# Mutating a minibinder against a Polaromonas BLUF domain-containing protein

The target is a BLUF domain-containing protein from an unclassified Polaromonas.

Target sequence: MPALHSIVYTSTAVHPMNSGDLDALLVDARNFNRQNAITGVLLHSGNNFMQCFEGPEDAVQQVYQRILGSRKHTDVLEFMNLPIQKRTFSDWAMGSATTTPSELLALSTAQWSQLTSELTFSPFTPPGLAVLQVFWSMRQSSH

Starting binder: EKEEEKEEFKQWKRIIKRFLKIMGDDDDDDTDDLFEQFLKAFDSGDAEALVELLKELLFRLFRR

Predicted starting complex, target first:
């Protein structure tokens, strides 16, 4: 079995992303990540991104180099980049707090929201998942 | 004997230390207090304390 690796980072969008931009990002990333056995979640709120992703070490590092080279964001801050023993996520998904999502983005965001509503938060929660959950909850706390 | 750290604790500690390093303000005693809060919350299994700590760290990160 290939060694598994996980990366957690945050970044800032260079330009505000409209629904077309977010759809293109979702489709491209999901297709590429599925072909490379990458699982995880990318979240977008305001101008900030946060992602936790995982998979075979070579694939994870290759995807990360694409992420670091992307002109769509800046100020990449790496919080975790290390081997892991097991996956946290069963697939790759994207969620966004945009106010006018496409149907595709809304469905993907709802999948993330449903996943988090079923999880019990504990010190044994993988910290990449935990940080994503807290990041997401802060966009909702304005209610 | 307790030389073995749980894998989850090692990952948690790394993320918390990275947050503190990125948003540390020189010799801020706040950074030491936040790390102690992490240790207490993790050791006692206090999930709500961990959530509140992460909220504070993310709030500070995005405010700067």
């Amino acid at each position: 079995m290939p060694a598994l690796h996980s990366i957690v980072y945050t970044s800032t969008a260079v330009h505000p992303m409209n629904s077309g931009d977010l759809d293109a990002l979702l489709v491209d990333a999901r297709n590429f990540n599925r072909q490379n056995a990458i699982t995880g979640v990318l979240l977008h709120s305001g101008n900030n991104f946060m992602q936790c992703f995982e998979g075979p070490e070579d694939a994870v590092q290759q995807v990360y180099q694409r992420i670091l080279g992307s002109r769509k964001h800046t100020d990449v801050l790496e919080f975790m980049n290390l081997p892991i023993q097991k996956r946290t996520f069963s697939d790759w998904a994207m969620g966004s707090a945009t106010t006018t999502p496409s149907e595709l983005l809304a469905l993907s965001t709802a999948q993330w929201s449903q996943l988090t509503s079923e999880l019990t938060f504990s010190p044994f929660t993988p910290p990449g998942l935990a940080v994503l959950q807290v990041f997401w909850s802060m966009r909702q706390s304005s209610h | 004997e307790k030389e073995e750290e749980k894998e989850e604790f090692k990952q948690w500690k790394r993320i918390i230390k990275r947050f503190l390093k990125i948003m540390g303000d020189d010799d801020d005693d706040d950074t030491d207090d936040l790390f102690e809060q992490f240790l207490k919350a993790f050791d006692s299994g206090d999930a709500e304390a961990l959530v509140e700590l992460l909220k504070e760290l993310l709030f500070r990160l995005f405010r700067r």

Nothing here is measured: every structure and every effect on binding is a model's prediction.

## Step 1: K6F, F19V, L58F

The binder takes K to F at position 6, F to V at 19 and L to F at 58. This variant is predicted to lose much of its affinity, so the starting design remains the reference. Originally, K6 touches target F124, F19 meets target F79, and L58 rests against target V134, F135 and M138. The variant has no reliable placement, leaving the cause open.

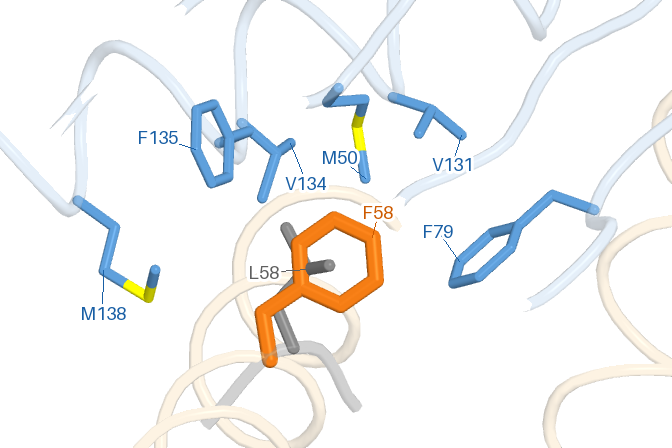
L58F near target V134, F135 and M138, with the old side chain gray, the new one orange and target residues blue. These views use one predicted model apiece and draw its polar contacts as dashes; only those that persist from model to model count as bonds in the text.

## Step 2: E7N, Q11E, A47M

Next come E to N at position 7, Q to E at 11 and A to M at 47. The variant is a drop, predicted to bind worse. N7 gives up only faint contacts, and M47 reaches more of the target's F121–P123 loop. However, E11 keeps target P127 while losing M80 and L82, nonpolar neighbors that may suit a charge poorly. Binder W12 also loses its hydrogen bond to the target's P123 backbone.

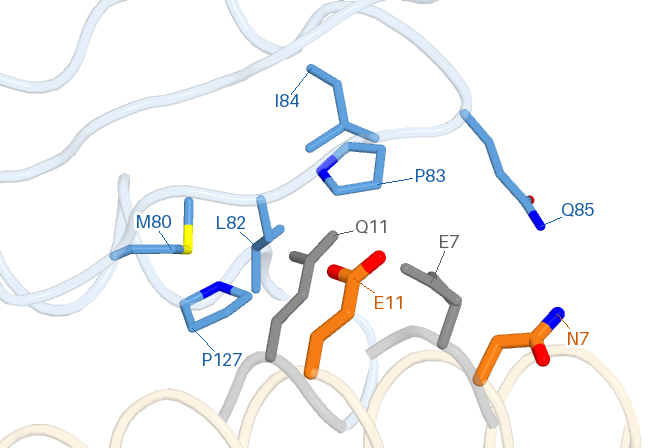
Q11E and E7N with target M80, L82, Q85 and P127.

## Step 3: R14F, A47V, L50Y

After R to F at position 14, A to V at 47 and L to Y at 50, predicted affinity is lower. F14 spreads along target F79–L82, V47 covers more of the loop, and Y50 trades nonpolar contacts for a hydrogen bond to the target's S122 backbone. Binder W12 loses target F121 and its backbone hydrogen bonds, which may outweigh the additions.

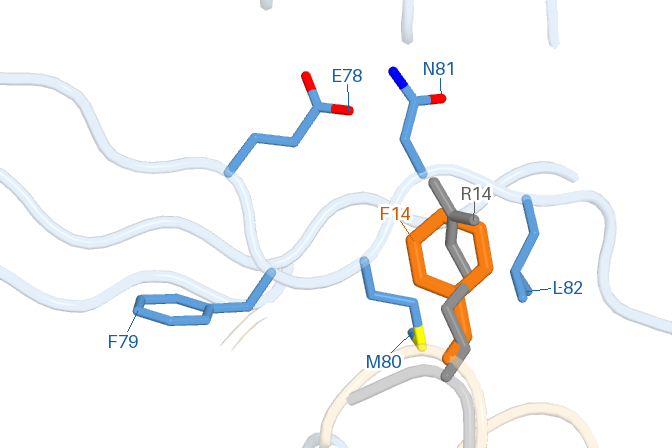
R14F beside target E78 through L82.

## Step 4: R18Y, A47L, V51F

Under R to Y at position 18, A to L at 47 and V to F at 51, computed affinity moves sharply downward. In the reference, R18 hydrogen-bonds to the target's E78 backbone, while A47 and V51 touch target F121. Larger side chains might crowd that ring, but the variant's placement is too uncertain to tell.

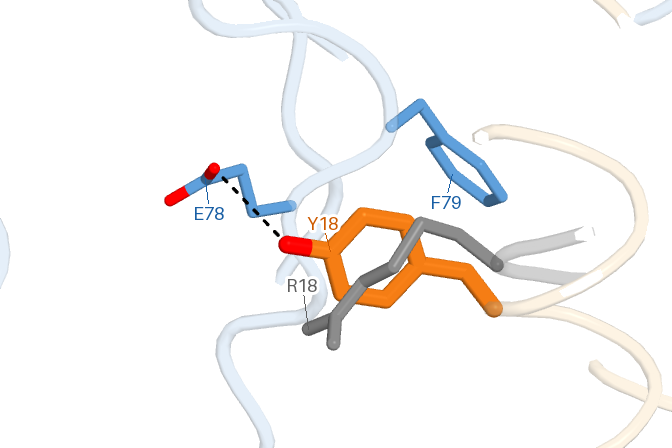
R18Y with target E78 and F79.

## Step 5: K13S, M23L, L61F

With K to S at position 13, M to L at 23 and L to F at 61, the binder is expected to gain affinity and becomes the reference. Positions 13 and 23 make no lasting target contact before or after. F61, in helix 3, retains target L77 and F79 and adds T10. Its ring plausibly covers these strands better, though it is not tested alone.

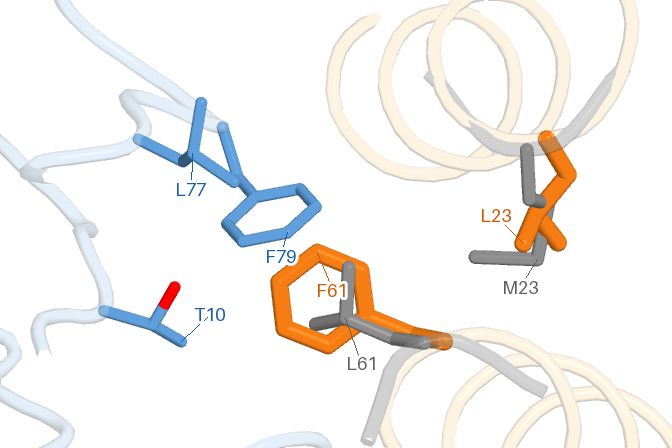
L61F and M23L, shown with target T10, L77 and F79.

## Step 6: E8L, A49G, F59T

The mutations are E to L at position 8, A to G at 49 and F to T at 59. This variant is a keeper, predicted to bind better, and is the new reference. L8 holds target F124 and adds P126, nonpolar rings that probably favor leucine over glutamate. Position 49 stays off the interface, and T59 only grazes target M138, which F59 contacted more fully.

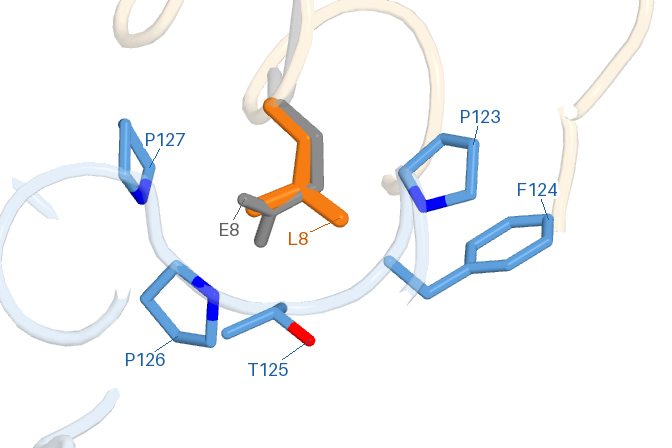
E8L beside the target's P123–P127 segment.

## Step 7: W12F, F19I

After W to F at position 12 and F to I at 19, modelled affinity is far lower. W12, in helix 1, touches target F121, P127 and A130 and hydrogen-bonds to the backbone of P123 and T125. F12 is smaller, lacks a side-chain donor, and touches only P123 and P127. I19 also loses target F79 and V131, so either mutation could be responsible.

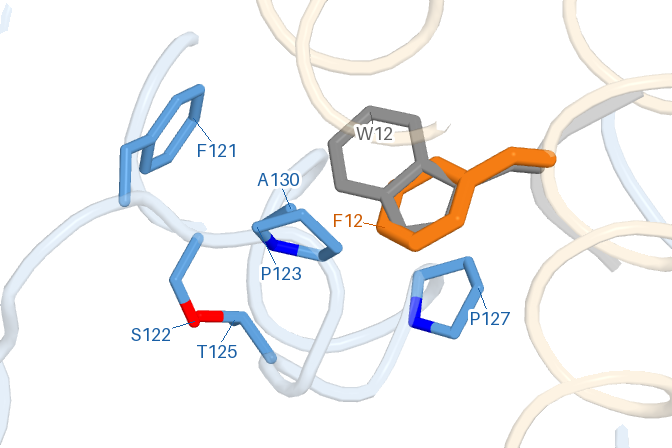
W12F among target F121, P123, T125, P127 and A130.

## Step 8: Q11V, L54I, K55L

Under Q to V at position 11, L to I at 54 and K to L at 55, predicted affinity falls steeply. In the reference, L54 sits against the target's helix at A130, V131 and V134, with K55 also on V134. Valine and isoleucine branch near the backbone and may fit less well, but no dependable model of the complex shows this.

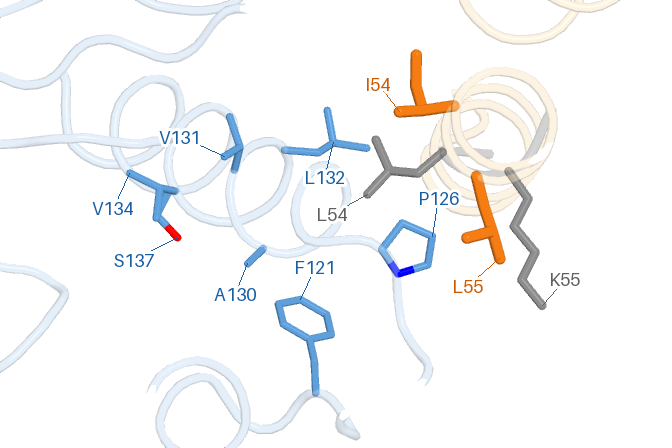
L54I and K55L with target A130, V131 and V134.

## Step 9: W12Y, R14A, F19I

Given W to Y at position 12, R to A at 14 and F to I at 19, the binder is predicted to lose affinity. Y12 keeps target P127 and the T125 hydrogen bond, but loses F121, A130 and the bond to P123. A14 leaves target M80 and just brushes L82, while I19 retains only target F79. Reduced coverage is a likely cost.

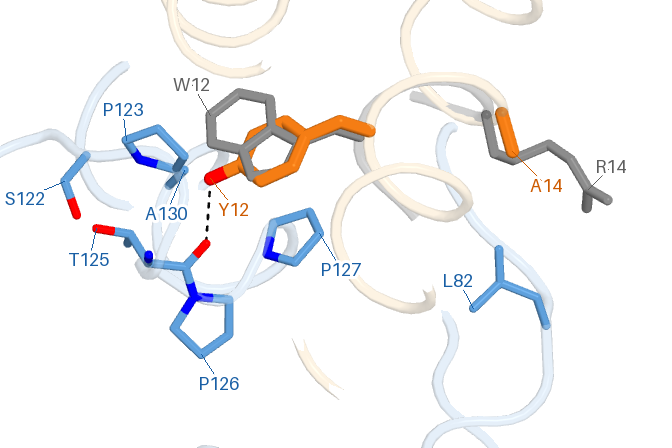
W12Y and R14A with target L82, T125 and P127.

## Step 10: F19Y, F62I

Here the binder takes F to Y at position 19 and F to I at 62. The variant is a drop, expected to bind far worse. Y19 adds a hydroxyl to a ring that met nonpolar target F79 and V131, and I62 replaces the ring touching target N48 and F135. Without a trustworthy bound structure, the effects remain unclear.

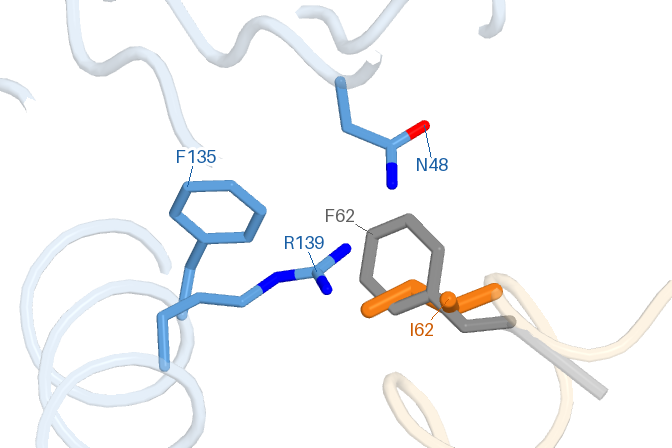
F62I near target N48, F135 and R139.

## Step 11: R14S, L54N, K55M

After R to S at position 14, L to N at 54 and K to M at 55, computed affinity is much lower. Serine shortens a side chain that reached target M80 and L82, and asparagine puts a polar group where leucine met the target's nonpolar helix. Both are plausible costs, although the variant cannot be placed with confidence.

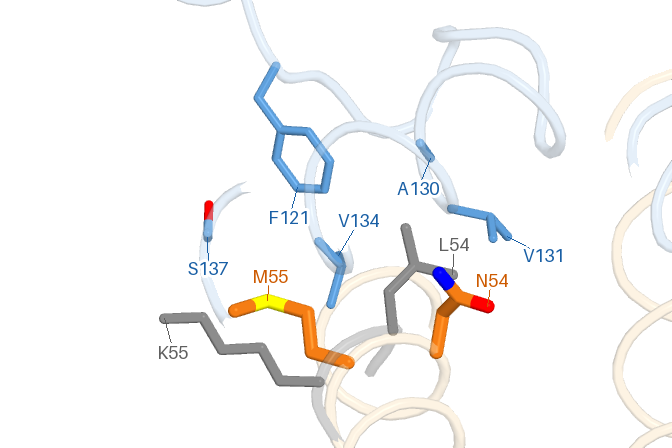
L54N and K55M with target F121, A130, V131 and V134.

## Step 12: E5P, D29V

Under E to P at position 5 and D to V at 29, predicted affinity moves upward, and this variant becomes the reference. P5 touches target F124, which E5 did not steadily reach. Proline often sits well against aromatic rings and is tolerated near a helix's start. V29, in a binder loop, stays clear of the target, so contacts cannot explain any part it plays.

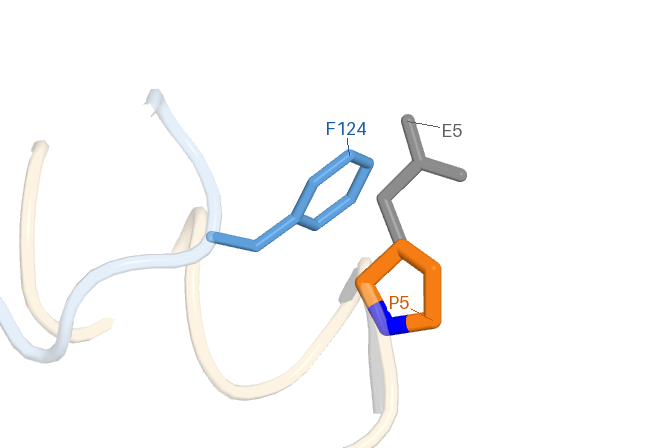
E5P next to target F124.

## Step 13: Q11A, I16V

With Q to A at position 11 and I to V at 16, the binder is expected to lose a great deal of affinity. Alanine is probably too short to span target M80, L82 and P127 as Q11 does. I16 has no stable target contact but might support the binder's fold. No credible binding position emerges to settle the question.

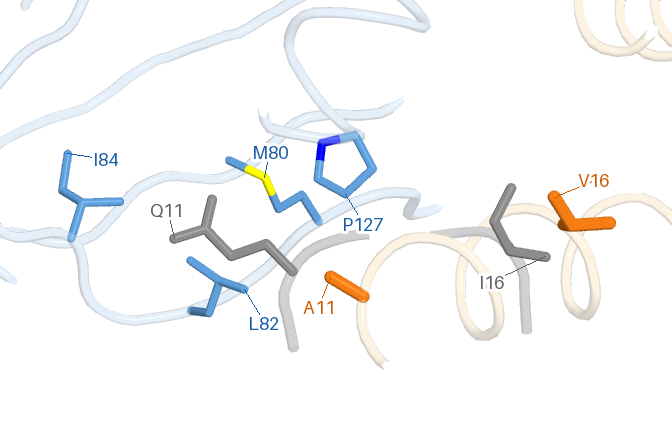
Q11A and I16V, shown with target M80, L82 and P127.

## Step 14: W12Y, I22H

This step pairs W to Y at position 12 with I to H at 22. The variant is a drop, predicted to bind much worse. Y12 keeps target P127, A130 and the T125 hydrogen bond, but again misses F121 and the bond to P123. H22 touches target L77 instead of F79, and binder R14 loses target M80 and L82, suggesting a looser hold on the strands.

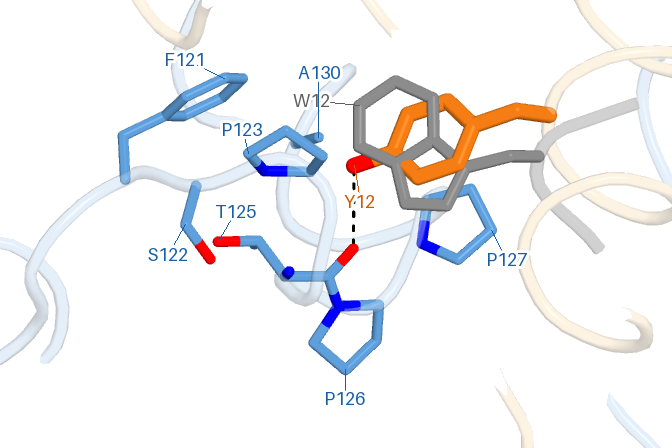
W12Y among target F121, P123, T125, P127 and A130.

## Step 15: I15P, L58M, F61M

After I to P at position 15, L to M at 58 and F to M at 61, modelled affinity is far lower. I15 bridges target F79, M80, P127 and V131, whereas P15 keeps only M80 and may distort helix 1. M61 loses target T10. M58 adds target M50 and V131, apparently too little to compensate.

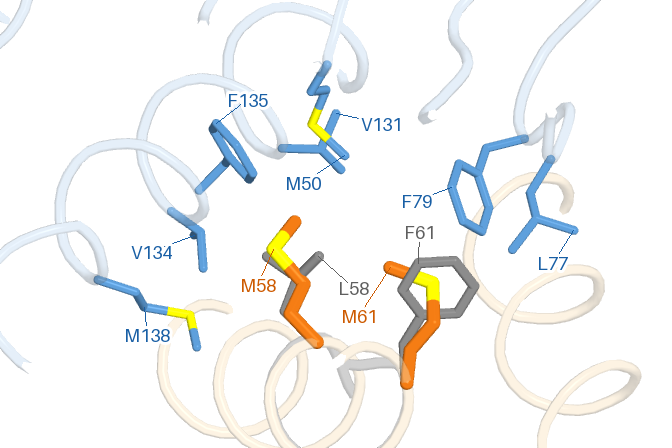
L58M and F61M with target M50, L77, F79, V134 and F135.

## Step 16: F42N, L54K, F62L

Under F to N at position 42, L to K at 54 and F to L at 62, predicted affinity drops sharply. The binder shifts on the target. N42 loses target P123, and L62 leaves target N48 for the V131–M138 helix. K54 abandons that helix for target F121 and the P123 backbone, perhaps because its charge is unwelcome among nonpolar side chains.

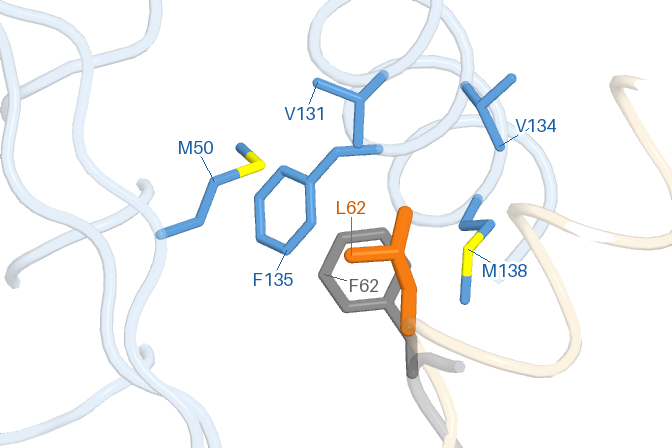
F62L near target V131, V134, F135 and M138, with the reference superimposed on the variant.

## Step 17: R18K, L58N, F61Y

With R to K at position 18, L to N at 58 and F to Y at 61, the binder is predicted to suffer a large loss of affinity. Lysine may not reproduce R18's hydrogen bond to target E78, and the other mutations bring polar groups to largely nonpolar sites. These are inferences, since the variant has no reliable placement.

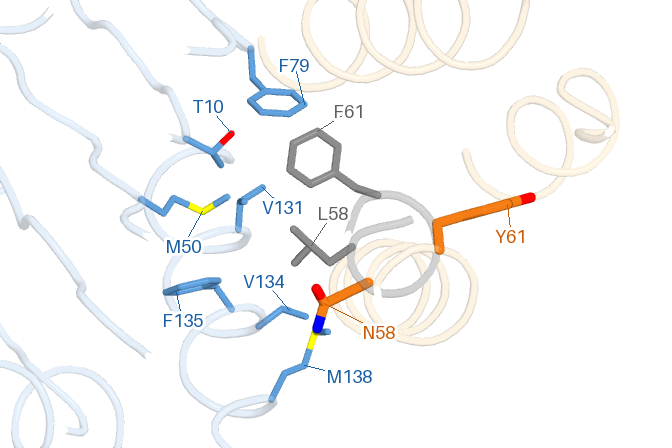
L58N and F61Y with target T10, F79, V134 and F135, the variant superimposed on the reference.

## What this target wants from a binder

The best design is the reference from step 12, which also carries the mutations of steps 5 and 6. It is predicted to bind far better than the starting design, through a confidently modelled interface.

Final binder: EKEEPKELFKQWSRIIKRFLKILGDDDDVDTDDLFEQFLKAFDSGDAEGLVELLKELLTRFFRR

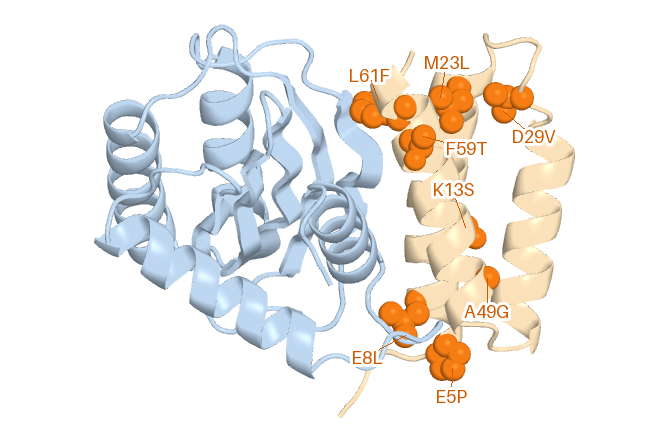
The final complex, with the target pale blue, the binder pale orange and side chains that differ from the start as orange spheres.

The predictions favor broad nonpolar coverage with well-placed hydrogen bonds to the target's backbone. Because mutations always come in groups, each preference is an inference.

In binder helix 1, they favor W12, which offers the target's F121–P127 segment both a large ring and hydrogen bonding, and nonpolar P5 and L8 against target F124. Along the target's E78–L82 strand, they favor long polar side chains at Q11, R14 and R18 and hydrophobic ones at I15, F19 and I22.

In helix 2, binder F42 covers target P123. In helix 3, the predictions favor compact A47 and V51 with L50 around target F121, and leucines at 54 and 58 against the target's helix. Phenylalanines suit position 61, over target T10, L77 and F79, and position 62, beside target N48 and F135.

The predictions argue against replacing binder Q11, W12 or F19, putting proline in the middle of helix 1, or making positions 54 and 58 polar. They also caution against extra contacts that come at the expense of W12's hold on the target.